The target was a YopX protein domain-containing protein from Clostridia.

Target sequence: MFCLKGYNQMLKKWIEMKILDDGTVLVDDWEHIEEGSIKRYTEQMDMEKKMLWEDDQIVDMQTGKCMIIRFGEYETYCVEEEQIMKNVGFYLETRTGENLPLGNLSGYAKKLEEPIW

Starting minibinder sequence: GLGLSEEDLELIRRFIELLKRAMSEEIESVSDEFREVYEKLEDRIKDKKLRQILLNAFVPFFHNIGLSTEELVFAISKGIDAIERFLEEDNQ

Computed backbone of the complex, before any changes:
């Protein structure tokens, strides 16, 4: 089961949607969802129990770094392979393009209500 | 070559020293200086691979506050190993 959200242009608000294992979308107003607005739910919440979605900006309250939640291919350094290795999934991206795995977001993240970049 | 100045190398050596101290001292006693050193490196280092390695050591340092001593030592050791191996590779 996947939990997504999209912007409904008729209702002028974000709505949550589910995609079943067979690809069926459980939302009546699918055709009114703005193309390109779809975001994946990370299945985690921030420190204040706010849901965290793809493209949300957060501040890491332990380090002070501001980052964006992304989904896709990202790189990390693997000591055993002595090289940068690629992974697929959710990750955090810094302003200068460095990547980190999510980890446990509720332990450190605070959702930013307004984007800072 | 990375084009690291002696000042850059001194900051990297200090960064490693603070990681080592965190393994044997209270991590909170070094965290302010560690943040300052990281911020200076972040402003100076342009090599993307080295920047990624430093970030990978910086964030877990703070995220491991309150973990057991064994878990903390493991996490910090991985950061130190990554930095040292990168610098050795550049010297070859």
């Amino acid at each position: 089961m996947f939990c997504l959200k999209g912007y409904n242009q008729m209702l002028k608000k974000w709505i949550e949607m589910k995609i079943l294992d067979d690809g069926t979308v459980l939302v009546d107003d699918w055709e009114h969802i703005e193309e390109g607005s779809i975001k994946r739910y990370t299945e985690q919440m921030d420190m204040e129990k706010k849901m965290l979605w793809e493209d949300d900006q957060i501040v890491d309250m332990q380090t002070g770094k501001c980052m964006i939640i992304r989904f896709g291919e990202y790189e990390t350094y693997c000591v055993e392979e002595e090289q940068i290795m690629k992974n697929v999934g959710f990750y955090l991206e810094t302003r200068t393009g460095e990547n980190l795995p999510l980890g446990n977001l509720s332990g450190y993240a605070k959702k930013l209500e307004e984007p800072i970049w | 070559g990375l084009g690291l100045s002696e000042e850059d190398l001194e900051l990297i050596r200090r960064f490693i020293e603070l990681l080592k101290r965190a393994m044997s001292e209270e991590i909170e006693s070094v965290s302010d200086e560690f943040r300052e050193v990281y911020e200076k490196l972040e402003d100076r280092i342009k090599d993307k691979k080295l920047r990624q390695i430093l970030l990978n050591a910086f964030v877990p340092f703070f995220h491991n506050i309150g973990l057991s001593t064994e878990e903390l030592v493991f996490a910090i050791s991985k950061g130190i190993d990554a930095i040292e191996r990168f610098l050795e590779e550049d010297n070859q």

All structures and outcomes reported here were computed by models, and none was measured experimentally.

When serine in place of Arg35 and proline in place of Gln52 were introduced into the starting binder, the initial template, predicted binding declined sharply. Arg35, in the binder's second helix, had hydrogen-bonded to the backbone of target Gln62 and Thr63. Gln52, in the third helix, had rested against target Glu98 and hydrogen-bonded to the backbone of target Asn99. The candidate could not be placed reliably on the target and was dropped. Serine may have been too short and proline may have distorted the helix, but their effects were not separated.

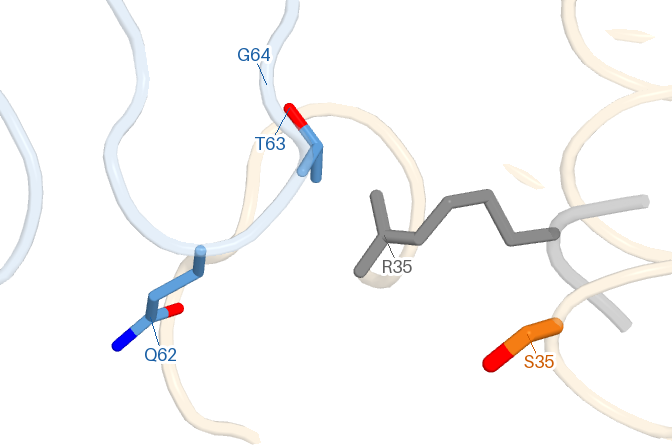
Serine in place of Arg35, overlaid on the earlier pose near target Gln62, Thr63 and Gly64, with the old side chain gray, the new one orange and target residues blue. Only one of the repeated predictions is pictured each time, with dashes for its possible hydrogen bonds; the text counts only contacts that most of the models share.

Serine in place of Asn56, together with glutamate in place of Ile65, improved predicted binding. Asn56, in the binder's third helix, had only grazed target Tyr77, Asn99 and Leu100, whereas serine lay against Tyr77 and hydrogen-bonded to its backbone. Loop position 65 made no lasting contact with either side chain. Elsewhere, binder Tyr38 gained contact with target Lys65, while binder Lys49 left target Tyr77. A closer fit of the small serine was a plausible explanation, although neither substitution was tested alone. Both were carried forward in the new template.

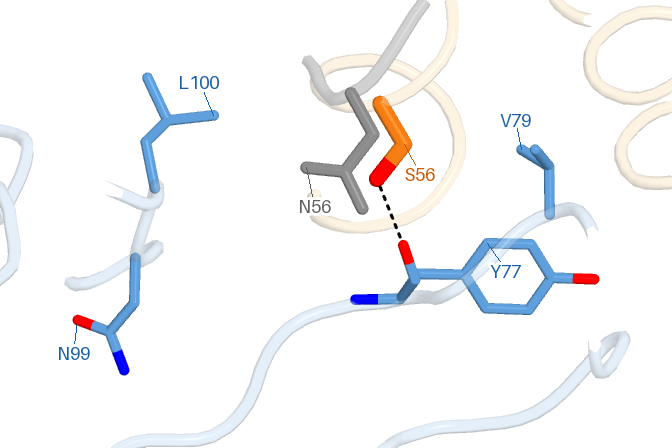
Serine in place of Asn56, shown with target Tyr77, Val79, Asn99 and Leu100.

In this binder, serine in place of Arg35, now on its own, reduced predicted binding. The arginine had donated a hydrogen bond to the backbone of target Gln62, but serine merely brushed target Thr63. Reaching this target loop apparently required a long side chain, and a new hydrogen bond from binder Gln52 to the backbone of target Glu75 did not compensate. Arg35 was retained.

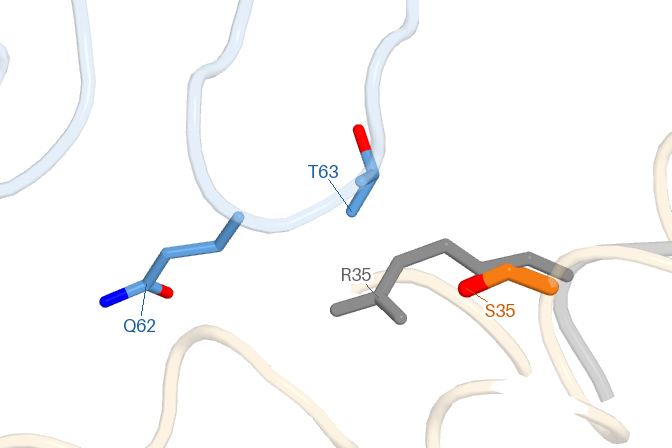
Serine in place of Arg35, shown with target Gln62 and Thr63.

The candidate with histidine in place of Phe58, modelled in complex with the target, was seemingly a much weaker binder. Phe58 had projected from the binder's third helix onto target Thr63, and without it no dependable binding arrangement emerged. Histidine is also aromatic, but it is smaller and more polar, which suggested that the site needed a broad nonpolar face. The template was unchanged.

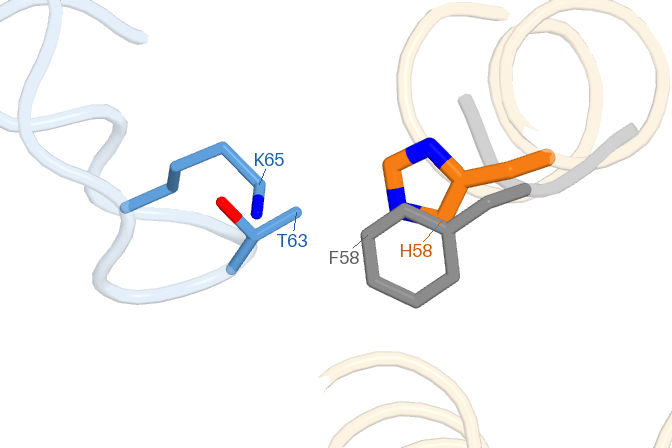
Histidine in place of Phe58, shown with target Thr63 and Lys65.

In our computational screen, methionine in place of Arg51, combined with glutamate in place of His63, was predicted to weaken binding greatly. Arg51, in the binder's third helix, had formed a salt bridge with target Glu98 and a hydrogen bond to the backbone of target Thr96. His63, in the following loop, had hydrogen-bonded to target Asp60 and touched target Gln62 and Tyr108. The candidate's position on the target was uncertain, and it was discarded. Methionine could not pair with Glu98, and glutamate might have been repelled by Asp60, so either substitution could have been responsible.

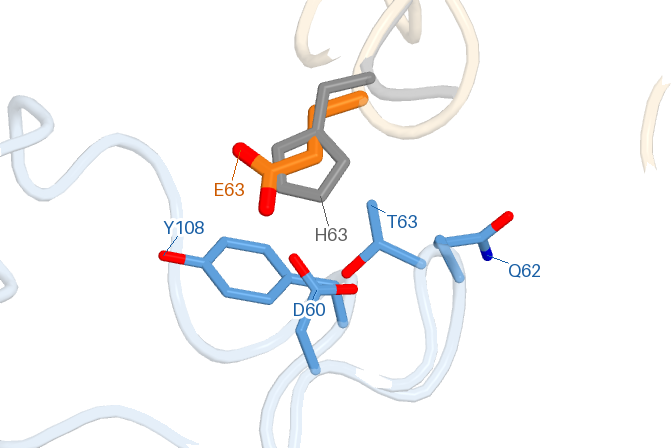
Glutamate in place of His63, overlaid on the earlier pose near target Asp60, Gln62, Thr63 and Tyr108.

When leucine was introduced into the template in place of Phe62, predicted binding fell steeply. The phenylalanine, late in the binder's third helix, had covered target Gln62 and Thr63, and the leucine candidate yielded no trustworthy complex. Because leucine is also hydrophobic, the size or flat shape of the ring probably mattered. Phe62 was kept.

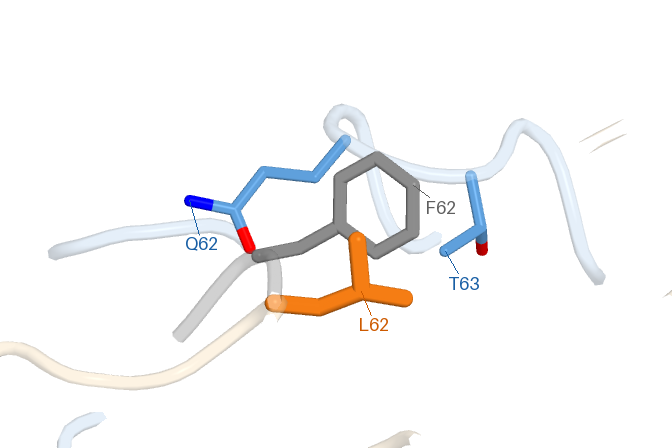
Leucine in place of Phe62, shown with target Gln62 and Thr63.

Aspartate in place of Glu39 improved predicted binding. The glutamate, in the binder's second helix, had no persistent partner on the target, whereas aspartate formed a salt bridge with target Lys65. Binder Glu42 also gained a salt bridge with target Arg95, although binder Leu55 lost contact with target Lys65. With the charge unchanged, the benefit probably came from the shorter side chain holding its carboxylate in a better position. This candidate became the template.

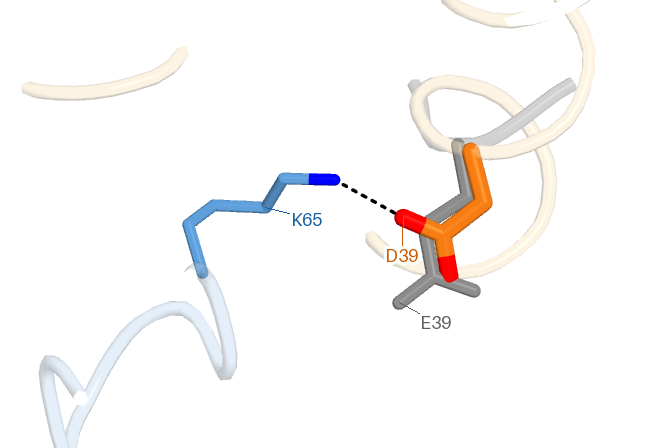
Aspartate in place of Glu39, shown with target Lys65.

In this binder, histidine in place of Gly79 boosted predicted binding. Glycine, in the binder's fourth helix, had scarcely reached target Val79, while the histidine ring settled against it. The ring likely filled an empty space at the interface, and replacing glycine may also have steadied the helix. His79 was added to the template.

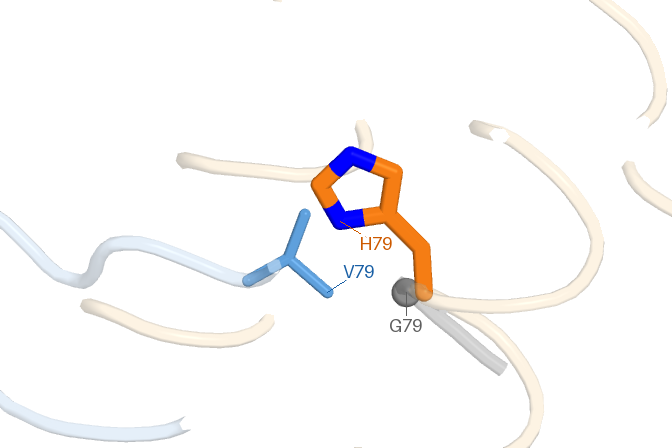
Histidine in place of Gly79, shown with target Val79.

The candidate with leucine in place of Lys48 and glutamate in place of Ser56, modelled with the target, was seemingly a far weaker binder. Locally, both third-helix positions gained contacts. Leucine lay against target Glu98, which lysine had only skimmed, and glutamate kept the contact with target Tyr77, hydrogen-bonded to its backbone and reached target Thr76. However, the second helix lost its salt bridges from Asp39 to target Lys65 and from Glu42 and Asp43 to target Arg95. The pair may have shifted the binder at the expense of these charge interactions, and neither substitution was kept.

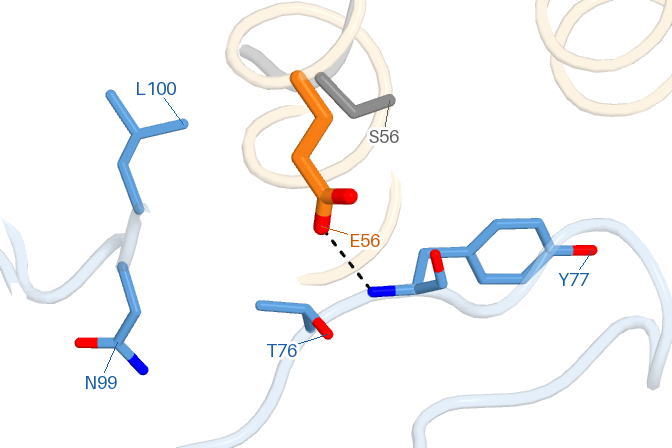
Glutamate in place of Ser56, shown with target Thr76, Tyr77, Asn99 and Leu100.

In our computational screen, histidine in place of Val59, together with valine in place of Leu72, was predicted to strengthen binding. Val59, in the binder's third helix, had touched target Leu100, and the larger histidine preserved this contact while extending to target Tyr108. Position 72, in the fourth helix, had no stable target contact before or after. Binder Arg35 also gained contact with target Thr63, and binder Gln52 with target Thr76 and Tyr77. The histidine's reach offered the more direct explanation, but an indirect effect of Val72 could not be excluded. Both entered the template.

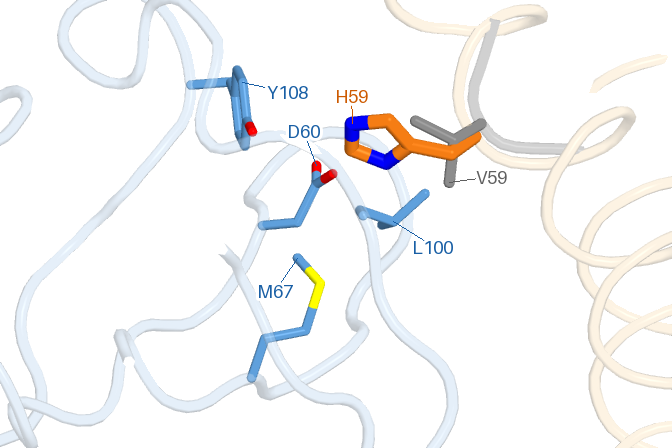
Histidine in place of Val59, shown with target Asp60, Met67, Leu100 and Tyr108.

When histidine in place of Asp39 and valine in place of Arg51 were introduced into the template, predicted binding declined markedly. Histidine touched target Lys65 and hydrogen-bonded to the backbone of target Thr63, but the salt bridge to Lys65 was gone. Valine likewise touched target Glu98 without the arginine's salt bridge, and binder Glu42 now lay near that like-charged residue. Contact alone apparently did not replace charge pairing, although the cost of each substitution was unresolved. The candidate was set aside.

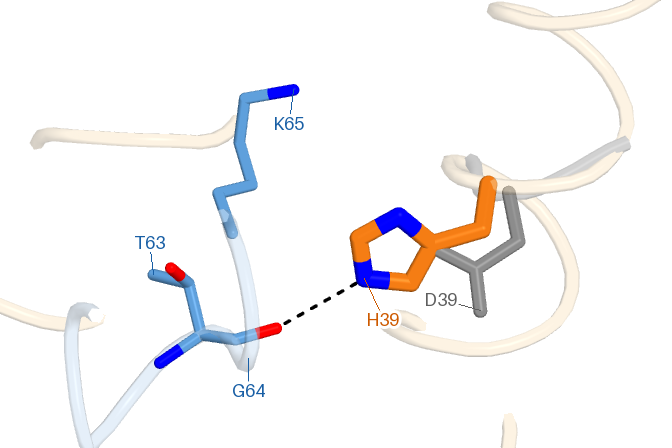
Histidine in place of Asp39, shown with target Thr63, Gly64 and Lys65.

Methionine in place of Tyr38, combined with serine in place of Ala82, greatly weakened predicted binding. Tyr38, in the binder's second helix, had lain against target Lys65, whereas methionine made no sustained contact. In the fourth helix, serine exchanged the alanine's nonpolar contact with target Tyr77 for a hydrogen bond. Binder Asp39 also lost its salt bridge, and binder Gln52 withdrew from target Thr76 and Tyr77. The tyrosine may have held the lysine in position, or Tyr77 may have favored a nonpolar neighbor. Neither substitution was adopted.

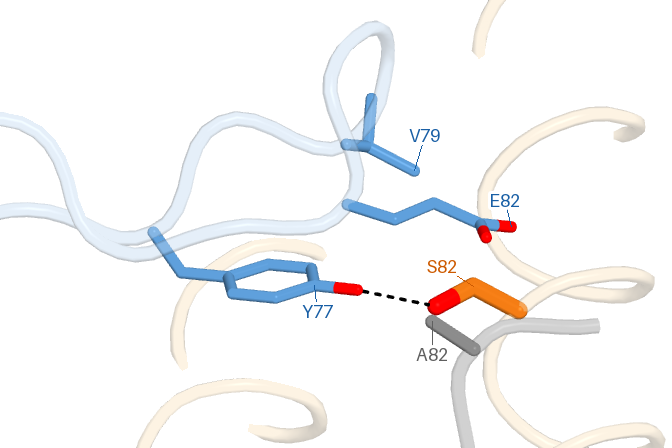
Serine in place of Ala82, shown with target Tyr77, Val79 and Glu82.

In this binder, tyrosine in place of His79 reduced predicted binding. Tyrosine kept the contact with target Val79 and also reached target Tyr77, but binder Gln52 and Ser56 both lost contact with Tyr77, and Gln52 with target Glu98. The larger ring may have crowded the third helix away. Histidine, which had also outperformed glycine, appeared to be a suitable intermediate size and was retained.

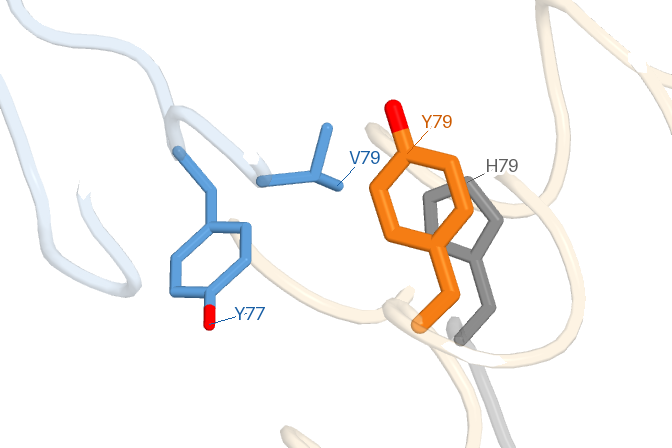
Tyrosine in place of His79, shown with target Tyr77 and Val79.

The candidate with alanine in place of Leu55, modelled with the target, was seemingly about equal to the template as a binder. Leucine, in the third helix, had contacted target Thr94, Glu98 and Leu100, of which alanine kept only Glu98. Binder Ser56 left target Tyr77, while binder Lys49 gained contact with target Ile84 and binder Gln52 hydrogen-bonded to target Thr76. These gains may have offset the losses, and the leucine's bulk appeared dispensable. The template kept Leu55.

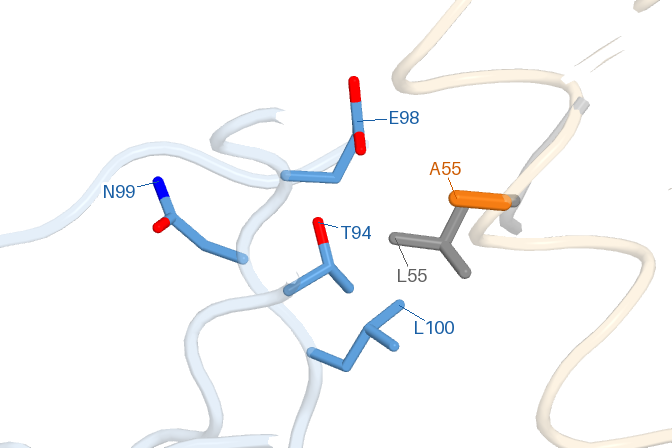
Alanine in place of Leu55, shown with target Thr94, Glu98, Asn99 and Leu100.

In our computational screen, glycine in place of Gln52, together with aspartate in place of Leu55, was predicted to weaken binding severely. Gln52 had hydrogen-bonded to the backbone of target Glu75 and spread across target Thr76, Tyr77, Ile84 and Glu98. No credible placement was obtained for the candidate, which was dropped. Glycine removed that side chain and may have loosened the helix. Since alanine had been tolerated at position 55, any harm from aspartate more likely reflected its charge near target Glu98 and Leu100 than its smaller size.

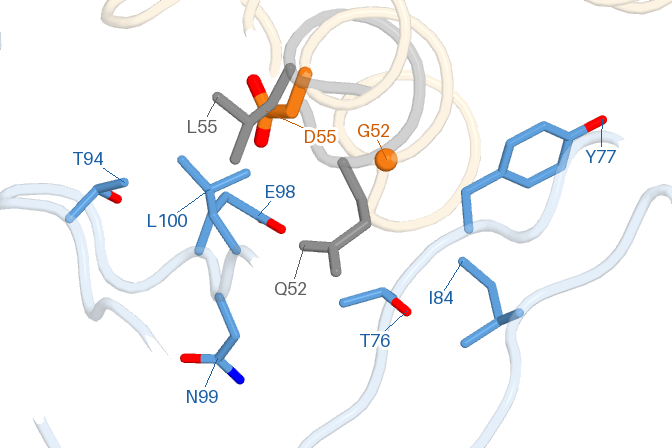
Glycine in place of Gln52 and aspartate in place of Leu55, shown with target Thr76, Tyr77, Ile84, Thr94, Glu98, Asn99 and Leu100.

When tryptophan in place of Tyr38 and glutamate in place of Asp39 were introduced into the template, predicted binding dropped substantially. Tryptophan still lay against target Lys65, but glutamate lost the salt bridge and, as before, found no steady partner. Contacts from binder Ser56, Phe58 and His63 to target Tyr77, Lys65 and Gln62, respectively, also disappeared, despite gains elsewhere. The result agreed with the earlier preference for aspartate, although the bulkier tryptophan may have contributed. The template was unchanged.

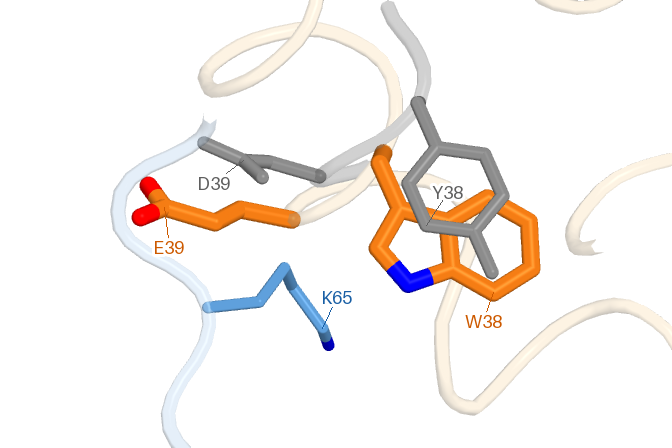
Tryptophan in place of Tyr38 and glutamate in place of Asp39, shown with target Lys65.

The best design overall was the tenth candidate, which carried Asp39, Ser56, His59, Glu65, Val72 and His79. It had a confidently modelled interface and was predicted to bind far better than the starting design.

Final minibinder sequence: GLGLSEEDLELIRRFIELLKRAMSEEIESVSDEFREVYDKLEDRIKDKKLRQILLSAFHPFFHNEGLSTEEVVFAISKHIDAIERFLEEDNQ

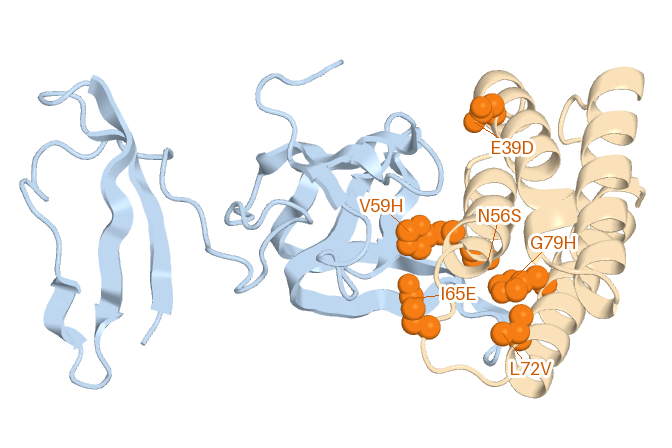
The final complex, with the target pale blue, the binder pale orange and side chains that differ from the start as orange spheres.

The predictions favored a binder that met the target's Gln62–Thr63 loop with nonpolar aromatic rings at positions 58 and 62 and a long hydrogen-bond donor, arginine, at 35. They also favored the short acid aspartate at 39 for target Lys65 and a moderately sized ring, histidine, at 79 for target Val79. These preferences each rested on single substitutions.

Support for the other positions came from paired substitutions and was less certain. It pointed to Tyr38 beside target Lys65, Arg51 opposite target Glu98, His63 at target Asp60, and His59 across target Leu100 and Tyr108. Around target Tyr77, it pointed to glutamine at 52 and small side chains, serine and alanine, at 56 and 82. Position 55 tolerated either leucine or alanine. The predictions disfavored shortening Arg35, replacing the phenylalanines with smaller or more polar residues, and enlarging His79 to tyrosine. More tentatively, they argued against proline or glycine at 52, acids at 55, 56 or 63, and new contacts gained at the cost of salt bridges.